The target is trans-aconitate 2-methyltransferase from Enterobacterales.

Target sequence: MLKRAVLCQTAALFVEADIRNWQPEQALDLIFANASLQWLPDHYELFPHLVSLLNSHGVLAIQMPDNWLEPTHVLMREVAWEQNYPDRGREPLAGVHAYYDILSEAGCEVDIWRTTYYHQMPSHQAIIDWVTATGLRPWLQDLTESEQQHFLTRYHQMLEEQYPLQENGQILLAFPRLIPFIVARRTE

Starting minibinder sequence: MELFEEDLEEIERELEEFLSRYFPPDDDGPKKIAVIFPDDDESHFGEFDFDGDGKIYLSFLNFD

Co-folded model of the target and the binder:
């Protein structure tokens, strides 16, 4: 994570806590979760908990990568299956309809949209370098060095089939995001 | 979890546009805001009060 501070015009207090158990001293007007909650289980319980931390008319806004069906993530599962390595896949996101129902039942008005960003990557190896630092880590962490090499070699081969080079030699990597829910109101 | 740097700027802009819809500039009451950051297997967050010109600014700080 970059240490670069986002411009802030007000004082900020920083707390390190497990979000699942965290209880702020005062109710909040906004909770914004940036690419973080996809790593936590049990959204069915977590999201209503976050809503319960809000003031009347408070807002919960959540952004999560939604890459389960992108080739980068599909191929992680396929290589593991093919090579008989452990399945380290996270559960996929619950889906738009489930999140709408969860948050509506918790007494919220909900807006949901999706944005897809396309990043130019100079090579298939650049894609591999990026995912090795991020979503691929759970798949590799318990493998031996030799097994990791086999995994990555096979993954590279499959990735070449799924991501064509553009005319200028770049690869377009889709990075879909589920862009934020709007929690407009509680019925206190 | 790592993000592309250009995504950070886009996220900030999208959030400011989103917040201006629900916290219009003429709303000068205090705001209590929590921002949850990605960081490996843990979440970090900042809380801050905002009282002033009706804008809300976020801080994305990562303390390793």
């Amino acid at each position: 994570m970059l240490k670069r501070a986002v411009l802030c015009q007000t004082a900020a207090l920083f707390v390190e806590a497990d979000i699942r158990n965290w209880q702020p001293e005062q109710a909040l007007d906004l909770i914004f979760a940036n690419a973080s909650l996809q790593w936590l289980p049990d959204h069915y319980e977590l999201f209503p908990h976050l809503v319960s931390l809000l003031n009347s008319h408070g807002v919960l806004a959540i952004q999560m990568p939604d890459n389960w069906l992108e080739p980068t993530h599909v191929l992680m599962r396929e290589v593991a299956w093919e090579q008989n390595y452990p399945d380290r896949g996270r559960e996929p996101l619950a889906g738009v309809h489930a999140y709408y129902d969860i948050l509506s039942e918790a007494g919220c008005e909900v807006d949901i949209w999706r944005t897809t960003y396309y990043h130019q990557m100079p090579s298939h190896q650049a894609i591999i370098d990026w995912v090795t630092a991020t979503g691929l880590r759970p798949w590799l962490q318990d493998l031996t060095e030799s097994e990791q090499q086999h995994f990555l070699t096979r993954y590279h081969q499959m990735l070449e089939e799924q991501y064509p080079l553009q005319e200028n030699g770049q690869i377009l990597l889709a990075f879909p995001r589920l862009i934020p829910f709007i929690v407009a109101r509680r019925t206190e | 979890m790592e993000l592309f740097e250009e995504d950070l700027e886009e996220i900030e802009r999208e959030l400011e546009e989103f917040l201006s819809r629900y916290f219009p500039p003429d709303d000068d009451g205090p705001k209590k805001i929590a921002v949850i950051f990605p960081d490996d297997d843990e979440s970090h967050f900042g809380e801050f009060d905002f009282d002033g010109d009706g804008k809300i600014y976020l801080s994305f700080l990562n303390f390793d």

Every structure and outcome here is a computational prediction, untested by experiment.

## Variant 1

Problem: Should we worry about what I33V, E47M and F60Y do to binding?

Solution: No, predicted binding is about the same, and the starting design remains the incumbent, our best so far. Binder V33 keeps isoleucine's contact with target L30. M47 trades a backbone hydrogen bond to target L13 for packing against W22, while Y60, in a loop, leaves target F32 and N34. Gains and losses may cancel.

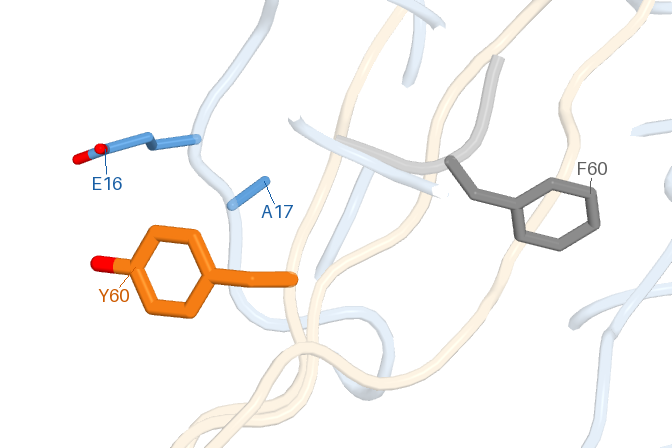
F60Y near target E16 and A17, with the old binder overlaid on the new pose (old side chain gray, new orange, target residues blue). Each close-up shows one of several predicted models, with close polar atoms joined by dashes; the text follows the consensus of the predictions, so the two can differ.

## Variant 2

Problem: Do K32R, I36V and F45V make a gain-of-binding variant?

Solution: Yes, it is predicted to gain binding, and all three strand mutations carry forward. Binder R32 adds contact with target Q26. V36 still rests against target I19 and A33, but exchanges a backbone hydrogen bond with N34 for one to S36. V45 keeps target W22 and moves from A17 to I19. Valine favors strands and may fit this nonpolar patch well, though the binder shifts and no mutation can be credited alone.

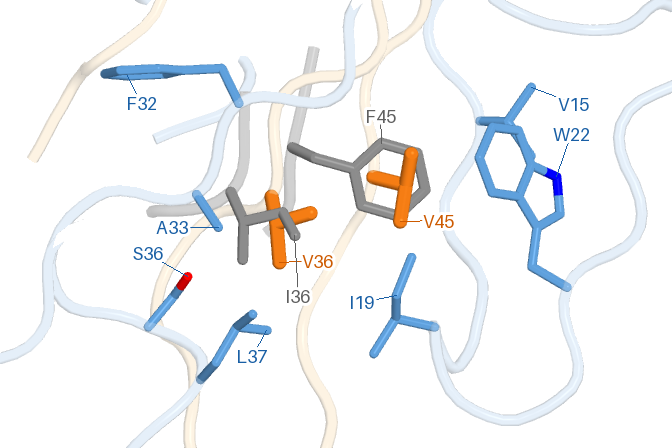
I36V and F45V among target V15, I19, W22, A33 and S36.

## Variant 3

Problem: Is binding lower or higher after F4H and I33Y?

Solution: Lower, by prediction, so the incumbent stays. Binder F4 sits against target H119, W130 and L173, and I33, in the first strand, against target L30. Both replacements are more polar and may suit those surfaces less, but the variant cannot be placed reliably, leaving its contacts unknown.

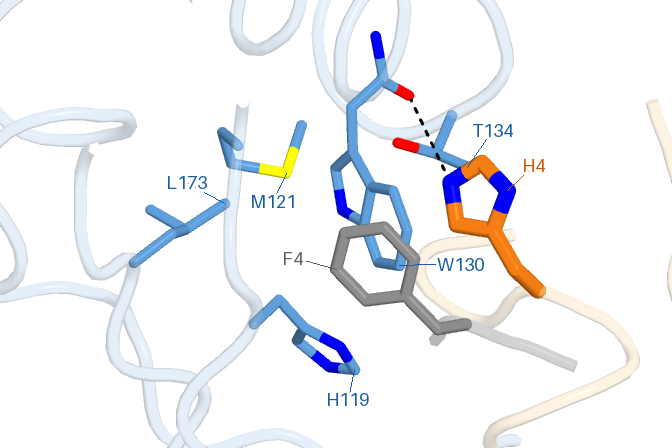
F4H with target H119, W130 and L173.

## Variant 4

Problem: Weaker or stronger: the binder with D7Q and L19Y?

Solution: Weaker in the model, and neither is kept. Binder D7 hydrogen-bonds to target H119, while L19, in the helix, only grazes target V59, A61 and V183. Lost charge or added bulk could be responsible, but the new pose is too uncertain to tell.

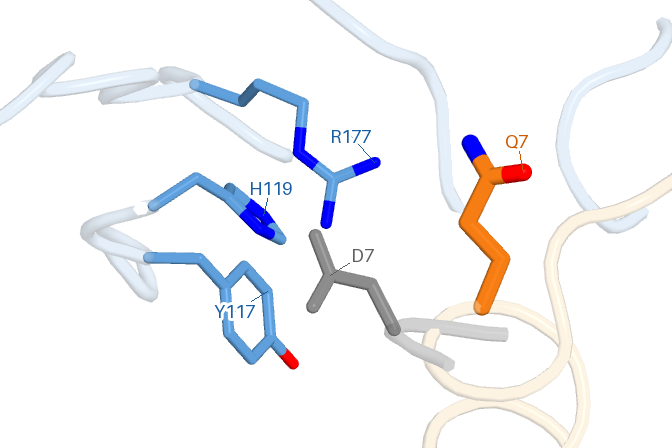
D7Q laid onto the incumbent's pose, with target Y117, H119 and R177.

## Variant 5

Problem: How should the variant with F18I and E47I rank against the incumbent?

Solution: Above it in predicted binding, so it takes over. Binder position 18 leaves target D111, W113 and V183 for L30. I47 retains the backbone bond to target L13 and contact with W22, and adds packing against L13. As the pose adjusts, binder I11 reaches target F32 and N34, and binder D7 forms a salt bridge with target R177. The isoleucines plausibly seat helix and strand better on nonpolar surfaces.

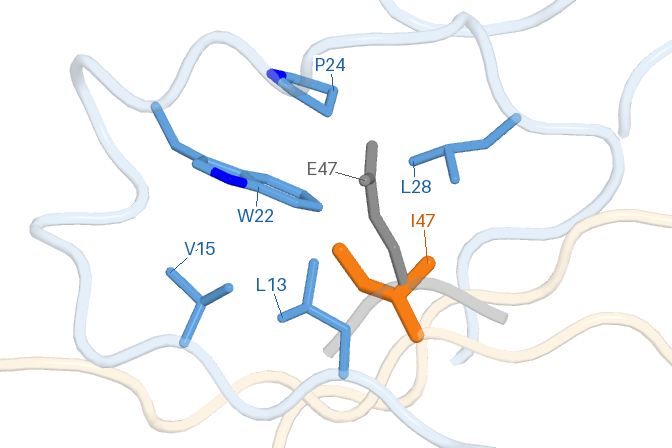
E47I with target L13, V15 and W22.

## Variant 6

Problem: Is there cause for concern about binding with F4M, F48W and D64A?

Solution: Yes, binding is predicted to worsen, and the incumbent stands. Binder M4 loses phenylalanine's contacts with target M121 and W130. W48, despite its larger ring, keeps target A12 but loses C8. Binder position 64 has no lasting contact either way. Reduced packing may explain the drop, along with loss of the salt bridge to target R177.

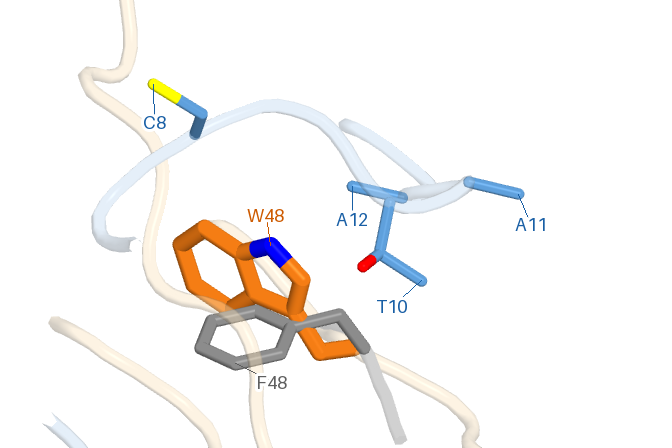
F48W with target C8 and A12.

## Variant 7

Problem: Should K31L with A34E count as a gain of binding?

Solution: No, the computed loss is large, and both are discarded. Binder K31 lies against target D29, while A34 touches target L28 and pairs its backbone with L30 and F32. No dependable pose emerges for the variant. Possibly glutamate is too large and charged for this paired strand, or the lysine is missed beside an acidic neighbor.

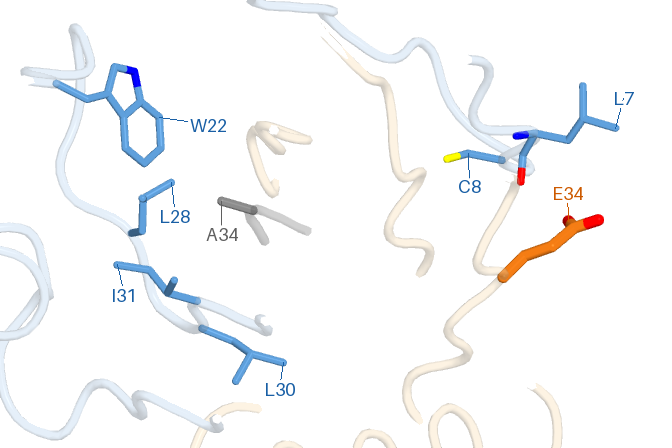
A34E laid onto the incumbent's pose, with target W22, L28 and L30.

## Variant 8

Problem: Do L19E, E42K and F63Y leave binding lower or higher?

Solution: Much lower, the prediction says, so none is retained. Binder K42 turns a like-charge encounter with target E16 into a salt bridge. However, E19 abandons target L30 for L2, and Y63 loses target K3. Charging the helix's nonpolar face is a likely cost, and an attractive new charge pair does not rescue the combination.

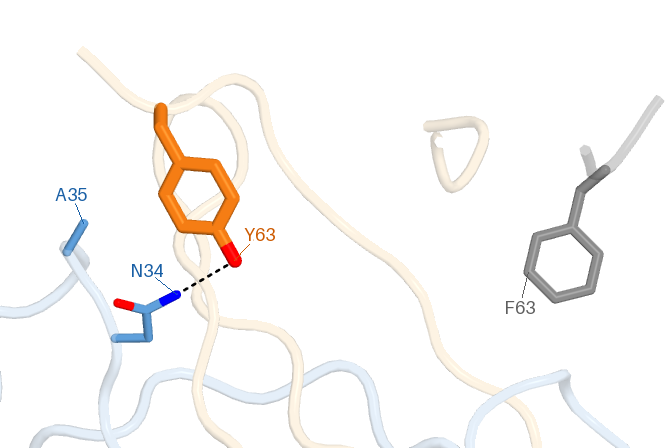
F63Y near target N34 and A35, with the old binder overlaid on the new pose.

## Variant 9

Problem: Weaker or stronger: the binder carrying F23Y, G46D and D49E?

Solution: Stronger, as modelled, and it becomes the incumbent. Binder Y23, just past the helix, gives up packing against target L30 and V59 but hydrogen-bonds to the backbone of D29 and H57, presumably through its hydroxyl. In the second strand, D46 meets target F14. Where binder D49 has no stable partner, the longer E49 packs against target L13 and W22, pairing with the former's backbone and hydrogen-bonding to the latter. Any of these additions could contribute.

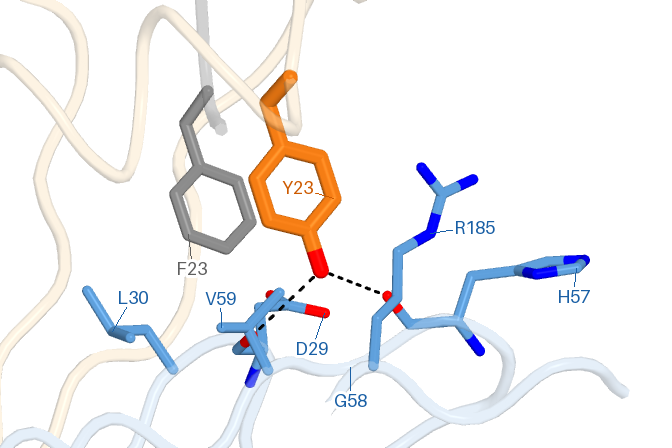
F23Y with target D29, L30, H57 and V59.

## Variant 10

Problem: Where do E2K, R21G and V36I place the binder relative to the incumbent?

Solution: Below it in predicted binding, so they are dropped. Binder I36 keeps valine's contacts and adds target I31, while K2 and G21 lose only glancing ones. The contacts do not readily explain the result, although glycine may destabilize the helix.

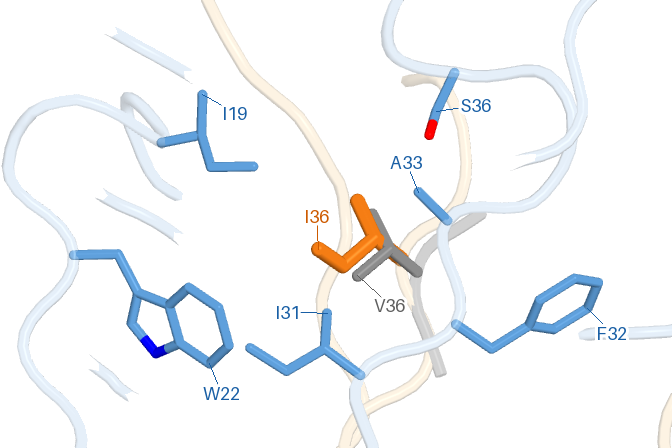
V36I with target I19, I31 and A33.

## Variant 11

Problem: Should we worry about what L15I and H44L do to binding?

Solution: No, they are expected to enhance it, and both carry forward. Binder I15 keeps target F32 and adds L30. L44, in a loop, extends histidine's contacts with target E16 and A17 to D18. Binder E6 also gains a salt bridge with target R177. Broader packing and that charge pair may share the credit.

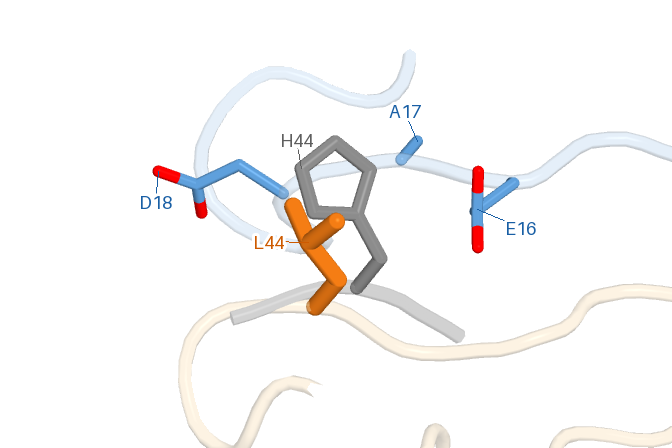
H44L with target E16, A17 and D18.

## Variant 12

Problem: Do E14L, F50R and K55F amount to a gain of binding?

Solution: No, predicted binding falls sharply, and the incumbent remains. Binder L14 still touches target F32 but cannot replace glutamate's salt bridge to R177, and binder E6 loses its bridge too. R50 forfeits phenylalanine's packing against target Q9 and A12. A new contact between binder F55 and target L2 apparently cannot compensate.

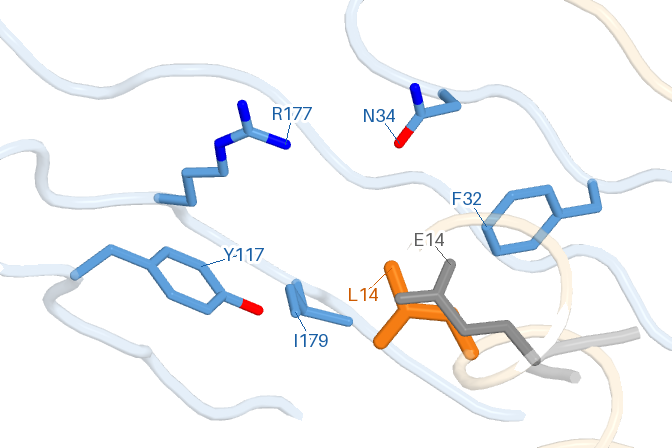
E14L with target F32, Y117 and R177.

## Variant 13

Problem: Is binding lower or higher after E6R, D39E and D53E?

Solution: Lower in the computation, so these loop mutations are set aside. Binder E39 stays near the like-charged target E16, and position 53 remains unengaged. The charge reversal is the likeliest cause, since binder R6 loses the salt bridge to target R177.

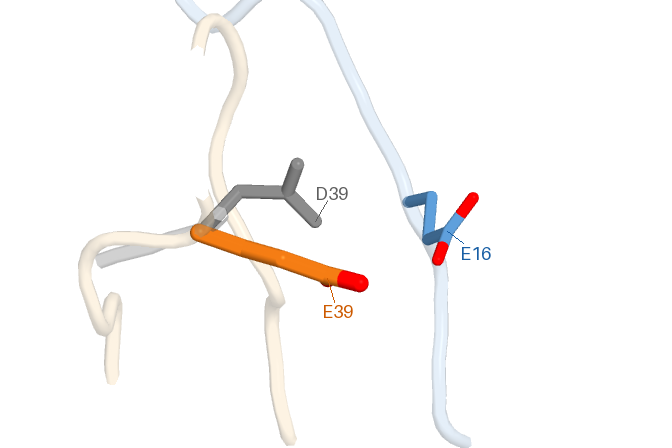
D39E with target E16.

## Variant 14

Problem: Weaker or stronger: the binder with I18V and E49R?

Solution: Far weaker, by prediction, and neither is kept. The shorter binder V18 moves from target F32 and V59 to W113. R49 only brushes target A11, losing glutamate's packing and hydrogen bonds with L13 and W22. The pose shifts, suggesting that helix and strand are both unsettled.

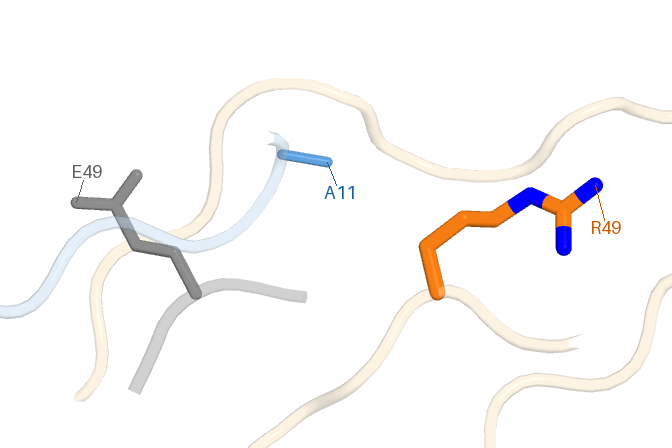
E49R near target A11, with the old binder overlaid on the new pose.

## Variant 15

Problem: How does the variant with F4Y, I15E and I47G rank against the incumbent?

Solution: Far below it in predicted binding, so the incumbent holds. Binder E15 loses target L30 and sets a charge against F32. G47 loses packing against target W22 and backbone pairing with V15, while Y4 loses only a faint contact with target W130. Removing the two nonpolar isoleucines probably matters most.

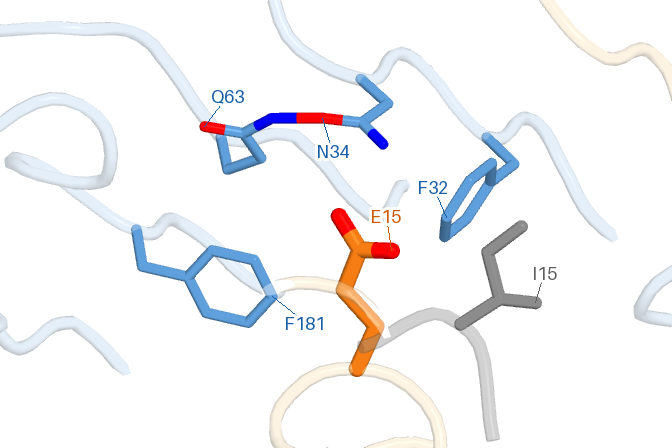
I15E near target F32, N34 and Q63, with the old binder overlaid on the new pose.

## What this target wants

The best design is variant 11, predicted to bind far better than the start, with a confidently modelled interface. It carries L15I, F18I, F23Y, K32R, I36V, H44L, F45V, G46D, E47I and D49E.

Final sequence: MELFEEDLEEIEREIEEILSRYYPPDDDGPKRIAVVFPDDDESLVDIFEFDGDGKIYLSFLNFD

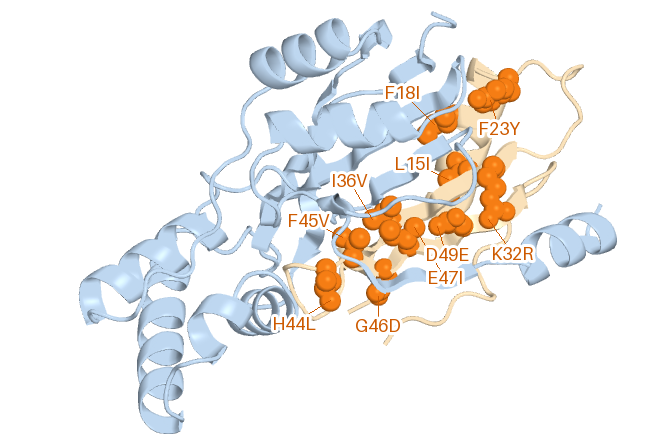
The final complex, with the target pale blue, the binder pale orange and the mutated side chains as orange spheres.

Because mutations arrive in groups, each position's preference is an inference. On the binder's helix, the predictions favor aliphatic I11, I15, I18 and L19 over the patch formed by target L30, F32 and V59. They also favor acidic residues at binder positions 6 and 14, facing target R177, and tyrosine at 23 to hydrogen-bond with the target's backbone.

Both binder strands pair with the target's backbone. In the first, the predictions favor R32 beside target L28, with small, nonpolar A34 and V36. In and beside the second, they favor nonpolar L44, V45, I47 and F50, with E49 hydrogen-bonding to target W22.

They argue against charges at binder positions 15, 19 and 34, arginine at 6, 49 and 50, loss of the acid at 14, and glycine within the helix or second strand.